# Nanobody substitutions against a Methylobacterium DUF6894 protein

The surface covered by the nanobody in this run spans a helical stretch, neighbouring strands and a loop, and mixes hydrophobic side chains with polar and charged ones. It belongs to a DUF6894 domain-containing protein from Methylobacterium, and the sequence used may be a single domain of it.

Target sequence: MLRYFFDVHDSGPQFDDTGTELAGPDEAYAKAKSLLPDIASELIPTGGDQRMFMVLVRDENGHAVYSATLAFAGQRLQR

Starting nanobody (VHH): DVQLVESGGGLVQAGGSLRVSCAASGRTLSKGYMGWFRQAPGKEREFVAAIKWSDGSTYYADSVKGRFTISRDSAKNTVYLQMNSLKPEDTAVYYCAAGFGVSESDVGYGYVWLYWGQGTQVTVSS

Folding the sequences together gives this model.
Amino acid sequence: MLRYFFDVHDSGPQFDDTGTELAGPDEAYAKAKSLLPDIASELIPTGGDQRMFMVLVRDENGHAVYSATLAFAGQRLQR
Amino acid sequence: DVQLVESGGGLVQAGGSLRVSCAASGRTLSKGYMGWFRQAPGKEREFVAAIKWSDGSTYYADSVKGRFTISRDSAKNTVYLQMNSLKPEDTAVYYCAAGFGVSESDVGYGYVWLYWGQGTQVTVSS
Repeated sequence: MLRYFFDVHDSGPQFDDTGTELAGPDEAYAKAKSLLPDIASELIPTGGDQRMFMVLVRDENGHAVYSATLAFAGQRLQR
Repeated sequence: DVQLVESGGGLVQAGGSLRVSCAASGRTLSKGYMGWFRQAPGKEREFVAAIKWSDGSTYYADSVKGRFTISRDSAKNTVYLQMNSLKPEDTAVYYCAAGFGVSESDVGYGYVWLYWGQGTQVTVSS
């Protein structure tokens, strides 16, 4: 098992200080991809019309090994 | 943004009880977890307890099982930690945290804790 850290950036960085033990990098990539929509679904409804979420995966040595980004842009149409 | 505010910390004698609370601003993390960590001076932050928001399932570190109880009030977006049979080694700053499961398996594993409170001091005197 290897430990991976999932940093989240939405309005500023939220660094993962605890980490998660996973079987390897393929599992870490998959978890980052599932994490991002979960965060977005919780936070977009309560925020503004412009949101960007990024997950940065770091390994035990502090090296970034994966990043994923999800952007939301809504527009009010009154006419 | 989720903001967490702890309250209820204080000084208590060994063998006593104390309840700490954590209120989340805004919406709850309906797909996530809330939990408690603690950090004593000169030690690493350690997991204490977590509750899954969707179904109320509870999870505890071995060092606190049988003595601590985590619970929630969904209407108030608040999680509680009832600490009984307190020992001097329970002295720490207690942090509320909220996050998401990375793996839906065991307690203390597969969680990403994204939002943290400022902490509340719990001191257990002998």

Everything said here about binding, structures and outcomes alike, comes from computation rather than measurement. Residues are numbered sequentially along each chain, without an antibody numbering scheme. Each round modified the parent sequence, meaning the best design up to then, and was judged against it.

## Round 1: S30->G, G110->P and Y111->D

Combining S30->G in CDR1 with G110->P and Y111->D in CDR3 was predicted to be harmful. Neither the starting nanobody nor the variant could be placed reliably on the target, so no contacts explained the difference. The start remained the parent sequence.

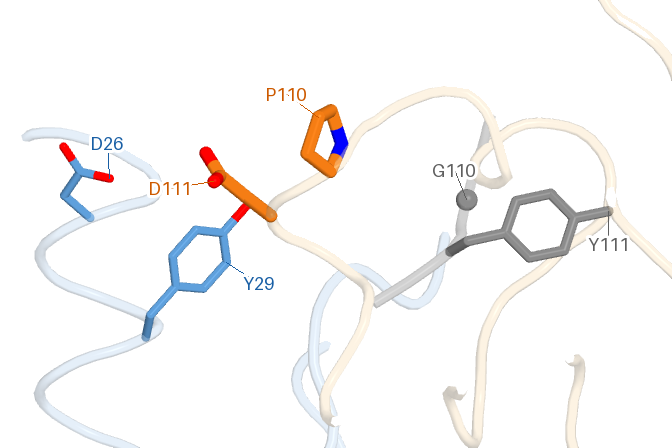
G110->P and Y111->D near target D26 and Y29, with the old binder laid onto the new pose, old side chains gray, new ones orange and target residues blue. Only one of the repeated predictions is pictured each time, with dashes for its possible hydrogen bonds; the text follows the consensus of the predictions, so the two can differ.

## Round 2: R27->A, S103->D and Y109->S

R27->A in CDR1, with S103->D and Y109->S in CDR3, was expected to enhance affinity, and all three were kept. A credible binding mode emerged: A27 grazed target E42 and L43, S109 grazed target G19 and T20, and D103 lay near the like charge of target E27. Removing bulky side chains may have let the loops approach, though no single substitution could be credited.

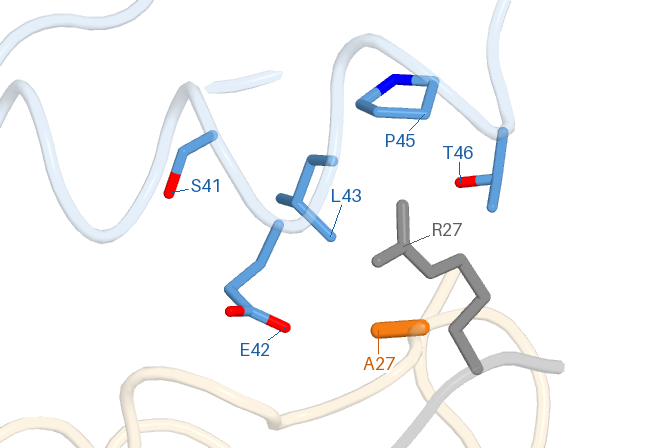
R27->A with target S41, E42, L43, P45 and T46.

## Round 3: L114->M

L114->M in CDR3 was predicted to be harmless but no improvement, so leucine stayed. Both side chains packed against target V8 and I39, suggesting that a flexible hydrophobic residue of similar size could do the same job. Binder D106 also gained a hydrogen bond to the backbone of target E21, without evident benefit.

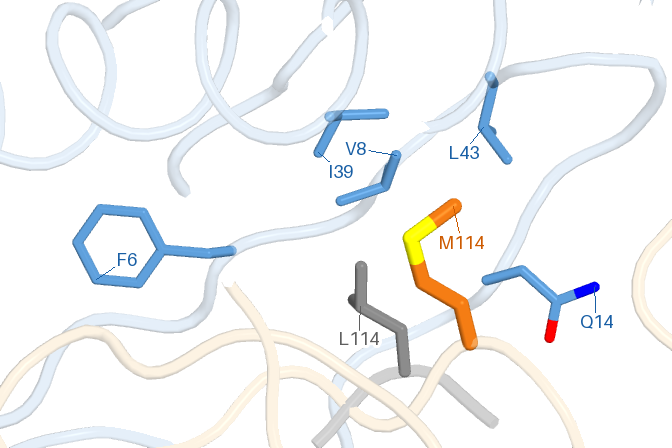
L114->M with target F6, V8, Q14, I39 and L43.

## Round 4: S109->D, L114->E and Y115->R

The CDR3 substitutions S109->D, L114->E and Y115->R were together expected to reduce affinity and were discarded. In the parent sequence, L114 rested on target V8 and I39, Y115 brushed target L43, and S109 brushed target G19 and T20. The variant had no dependable placement. Putting charges against hydrophobic surface was a plausible cause, since they would shed water without finding partners.

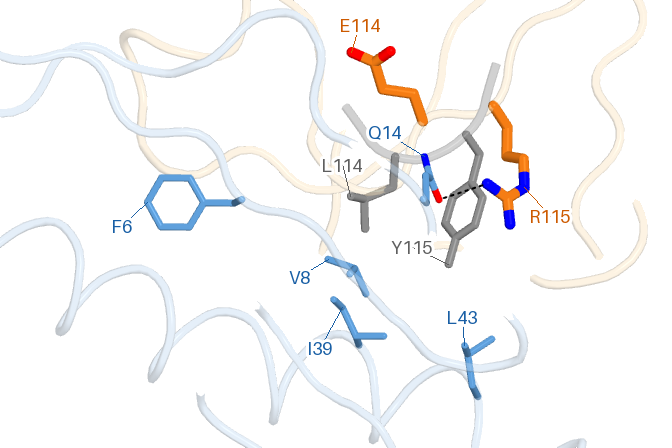
L114->E and Y115->R with target F6, V8, Q14, I39 and L43.

## Round 5: Y111->F

Predicted affinity was essentially unchanged by Y111->F in CDR3, which was not adopted. Tyrosine had only skimmed target G19 and T20, and phenylalanine skimmed target D16 and T20, so the hydroxyl apparently contributed little. Elsewhere, binder K31 gained a salt bridge to target D38.

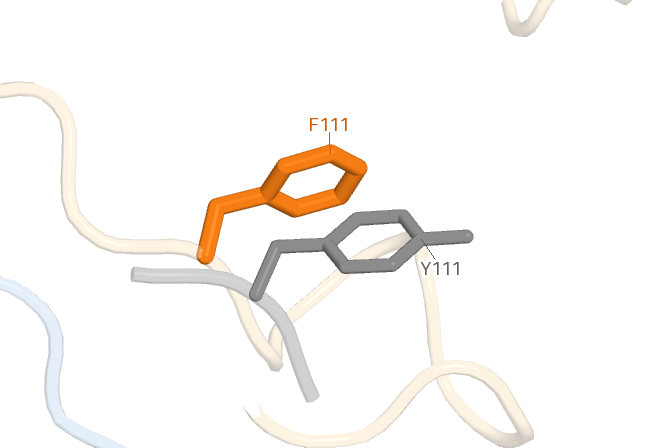
Y111->F, with no target residue close enough to be drawn.

## Round 6: S109->Y and G110->D

Pairing S109->Y with G110->D in CDR3 was predicted to be harmful, and the parent sequence was retained. Serine and glycine had both sat lightly against target T20, whereas the variant could not be positioned with confidence. This part of the loop may need small residues, although the returning tyrosine and the new aspartate were not tested separately.

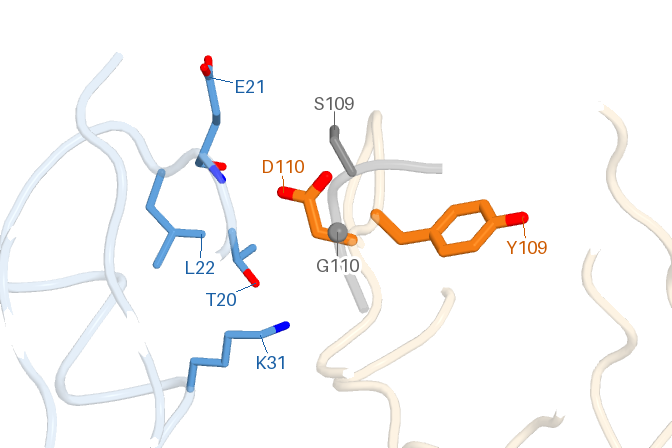
S109->Y and G110->D with target T20, E21, L22 and K31.

## Round 7: F100->K

F100->K in CDR3 came out as neutral for predicted affinity and was not carried forward. The ring had packed on target L35, D38, I39 and E42. Lysine kept the packing on L35 and D38 and formed a salt bridge with D38, but the nanobody shifted.

Binder L29 now packed on target E42 and L43, and binder D106 paired with target K31. Against that, the backbone hydrogen bonds from binder G26 to target T46 and from L29 to E42 disappeared, as did binder L114's packing on target V8. The gains and losses seem to have cancelled.

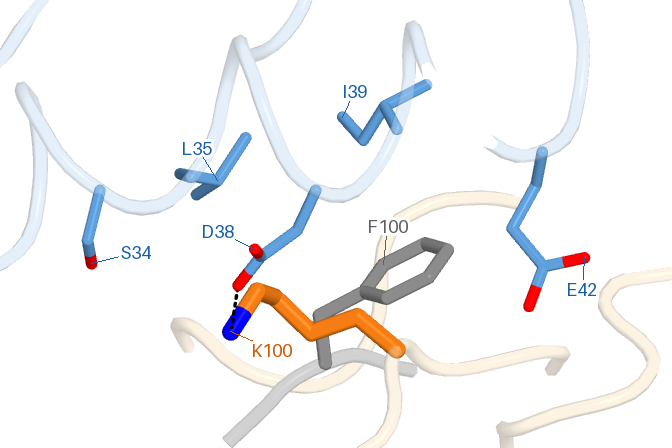
F100->K with target S34, L35, D38, I39 and E42.

## Round 8: G32->I

G32->I in CDR1 was expected to enhance affinity and entered the parent sequence. Glycine had made no persistent target contact, while the isoleucine backbone hydrogen-bonded to target E42. Binder T28 gained a main-chain hydrogen bond with the E42 backbone and packed on target P45, and binder D1 hydrogen-bonded to target S11. A branched residue restricts the backbone far more than glycine does, so it may have held CDR1 in a shape suited to E42.

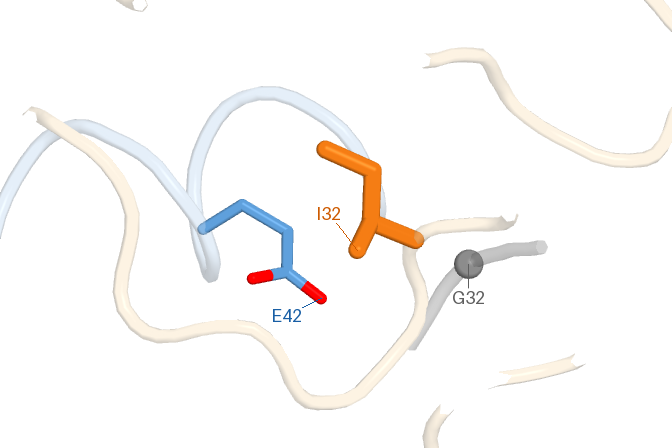
G32->I with target E42.

## Round 9: L29->F and Y115->F

Together, L29->F in CDR1 and Y115->F in CDR3 were expected to enhance affinity greatly, and both were kept. Position 29 retained its backbone hydrogen bond to target E42. Y115, which by now hydrogen-bonded to target D10 and packed on Q14, gave way to a phenylalanine that packed on target L43.

Binder A27 and T28 added contacts with E42, although binder K31 lost its packing there, and binder D1 exchanged target S11 for a salt bridge with target R51. Losing the hydroxyl may have let ring 115 settle on hydrophobic surface, while F29 may have braced CDR1. Their separate contributions were unresolved.

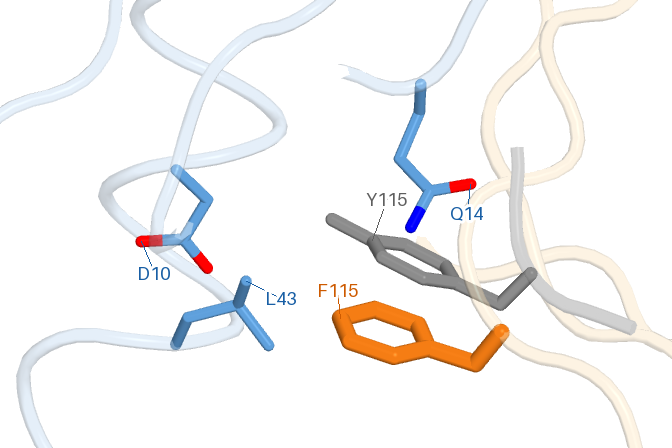
Y115->F with target D10, Q14 and L43.

## Round 10: F29->L and K31->R

F29->L with K31->R, both in CDR1, was predicted to be very harmful and was dropped. The contacts hardly explained this. Position 29 still bonded to target E42 through its backbone. Arginine preserved lysine's packing and salt bridge with target D38 and its backbone bond to E42, and added a hydrogen bond to target S41. The only loss was binder D106's bond to the target E21 backbone. The result fitted a structural role for F29, but arginine could equally have been responsible.

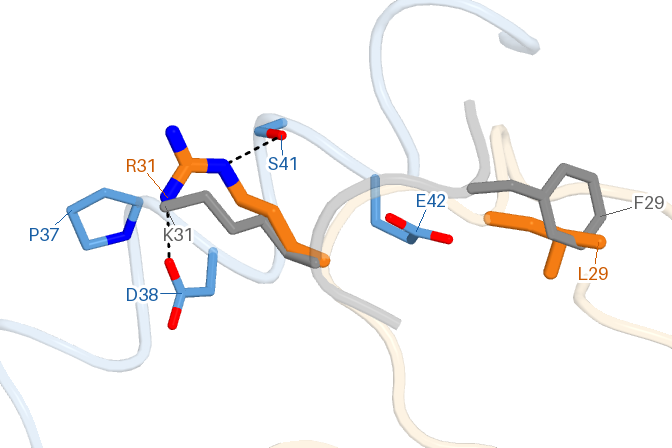
F29->L and K31->R with target P37, D38, S41 and E42.

## Round 11: S30->R and G101->A

S30->R in CDR1 and G101->A in CDR3 were jointly predicted to be helpful and joined the parent sequence. Position 30 lost serine's side-chain hydrogen bond to target E42 but kept the backbone one, and position 101 still only grazed target L35. Packing on E42 passed from binder A27 to binder T28 and K31. Arginine formed no salt bridge, though its charge may have suited this acidic region, and alanine may have stiffened CDR3.

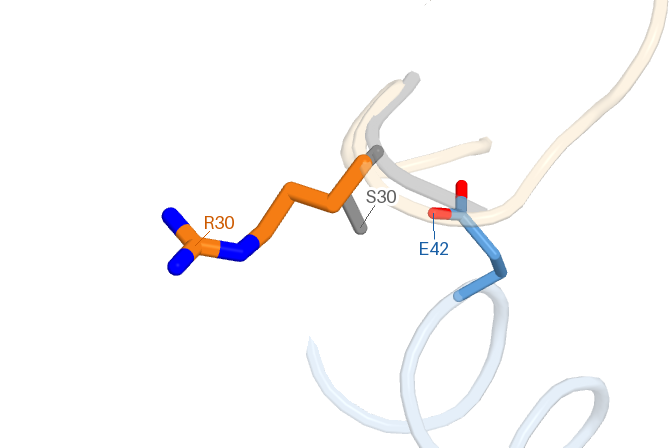
S30->R with target E42.

## Round 12: D106->S and Y111->F

In CDR3, D106->S with Y111->F was predicted to make little difference, and neither was kept. Aspartate's faint contact with target T20 and E21 vanished with serine, while ring 111 stayed marginal, brushing target D16 as well as T20. Binder A27 regained packing on target E42 as binder K31 lost it. Both substituted positions appeared peripheral.

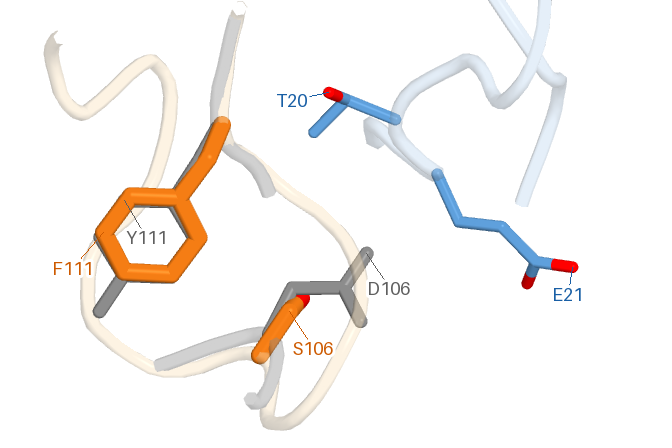
D106->S and Y111->F with target T20 and E21.

## Round 13: I32->M, D103->R and G110->M

I32->M in CDR1, combined with D103->R and G110->M in CDR3, was expected to reduce affinity sharply and was rejected. M32 packed on target E42 as isoleucine had, and position 110 still skimmed target T20. Aspartate 103 had lightly touched target T20, E21, L22 and K31, and arginine put a positive charge beside that lysine.

Binder T28 lost its packing and main-chain pairing with E42, and binder V112 came off target L35. Charge repulsion, a looser CDR1 or crowding at 110 could each have contributed.

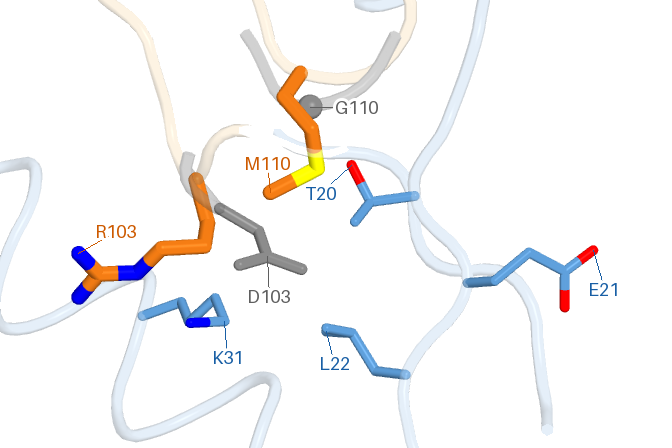
D103->R and G110->M with target T20, E21, L22 and K31.

## Round 14: K31->M and F100->R

A large loss of affinity was predicted for K31->M in CDR1 with F100->R in CDR3, so the parent sequence stood. Binder K31 had formed a salt bridge with target D38 and contacted E42, while F100 covered target L35, D38, I39 and E42. The variant had no reliable binding mode. Lysine's earlier tolerance at 100 hinted that removing the charge at 31 mattered, but that was in a different background, and arginine is bulkier than lysine.

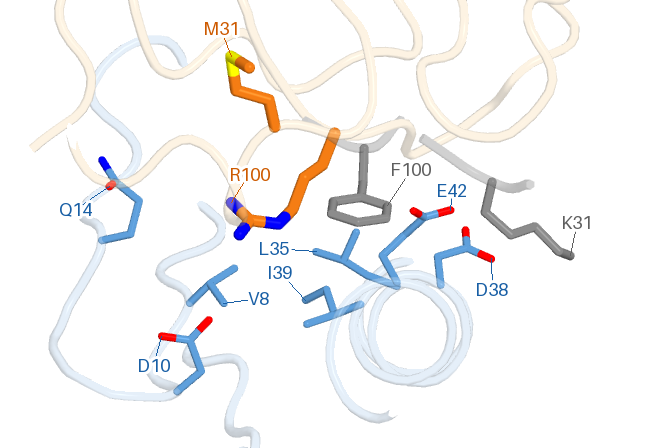
K31->M and F100->R with target V8, D10, Q14, L35, D38, I39 and E42.

## Round 15: D106->K

The charge reversal D106->K in CDR3 was predicted to be harmless, without an advantage that justified keeping it. Aspartate had only brushed target T20 and E21, whereas lysine packed on E21 and hydrogen-bonded to its backbone. Contacts at this apparently peripheral position seemed to count for little.

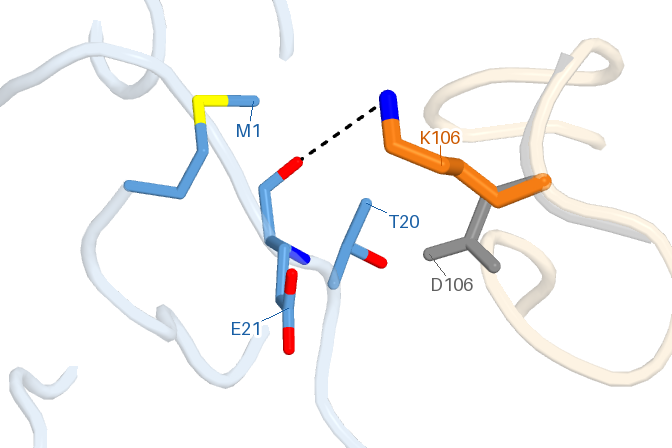
D106->K with target M1, T20 and E21.

## Round 16: S109->V and L114->F

S109->V and L114->F in CDR3 were together expected to reduce affinity substantially and were not retained. The backbone hydrogen bond from S109 to target T20 gave way to a glancing contact. F114 still packed on target V8, Q14 and I39 but lacked leucine's backbone bond to Q14. The bulkier side chains may have pushed the CDR3 main chain away from its partners.

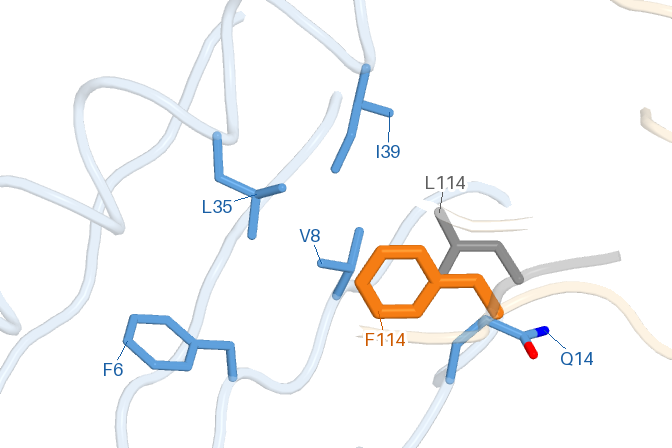
S109->V and L114->F with target F6, V8, Q14, L35 and I39.

## The final design

The best design came from round 11 and carried R27->A, L29->F, S30->R, G32->I, G101->A, S103->D, Y109->S and Y115->F. Its interface was modelled with confidence, and its predicted binding was far better than that of the start.

Final sequence: DVQLVESGGGLVQAGGSLRVSCAASGATFRKIYMGWFRQAPGKEREFVAAIKWSDGSTYYADSVKGRFTISRDSAKNTVYLQMNSLKPEDTAVYYCAAGFAVDESDVGSGYVWLFWGQGTQVTVSS

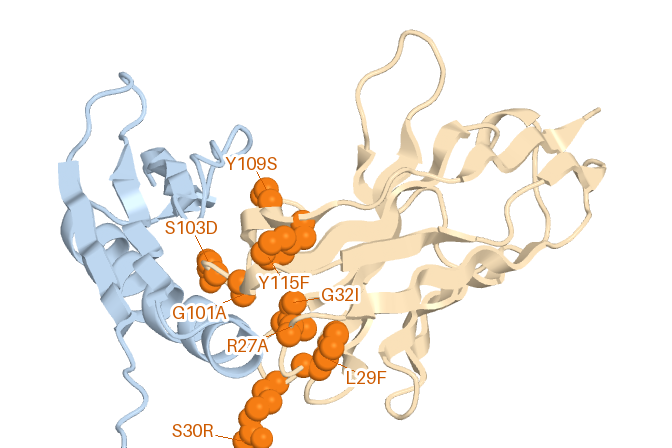
The final complex, with the target pale blue, the binder pale orange and side chains that differ from the start as orange spheres.

## What this target wants from a binder

The predictions favored a CDR1 whose backbone, from T28 to K31, hydrogen-bonded to target E42, with G26 reaching target T46. Isoleucine was preferred over glycine at binder position 32, and lysine at 31 supplied the salt bridge to target D38. F29 and R30 belonged to favored combinations, though neither was tested alone. Framework D1 paired with target R51, despite lying near acidic D10.

In CDR3, the models favored hydrophobic coverage: F100 on target L35 and I39, V102 and V112 around target F6, L114 on target V8 and I39, and F115 on target L43. Methionine was tolerated at 114, as was lysine at 100 with a shifted pose. Small residues seemed best at 109 and 110 beside target T20, while 106 accepted a charge reversal and 111 did not need its hydroxyl.

The changes to avoid were inferred from combined substitutions and so remain tentative: charges at 114 and 115, bulk at 109 and 110, an aromatic ring at 114, a positive residue at 103 facing target K31, and replacement of the binder's F29 or K31.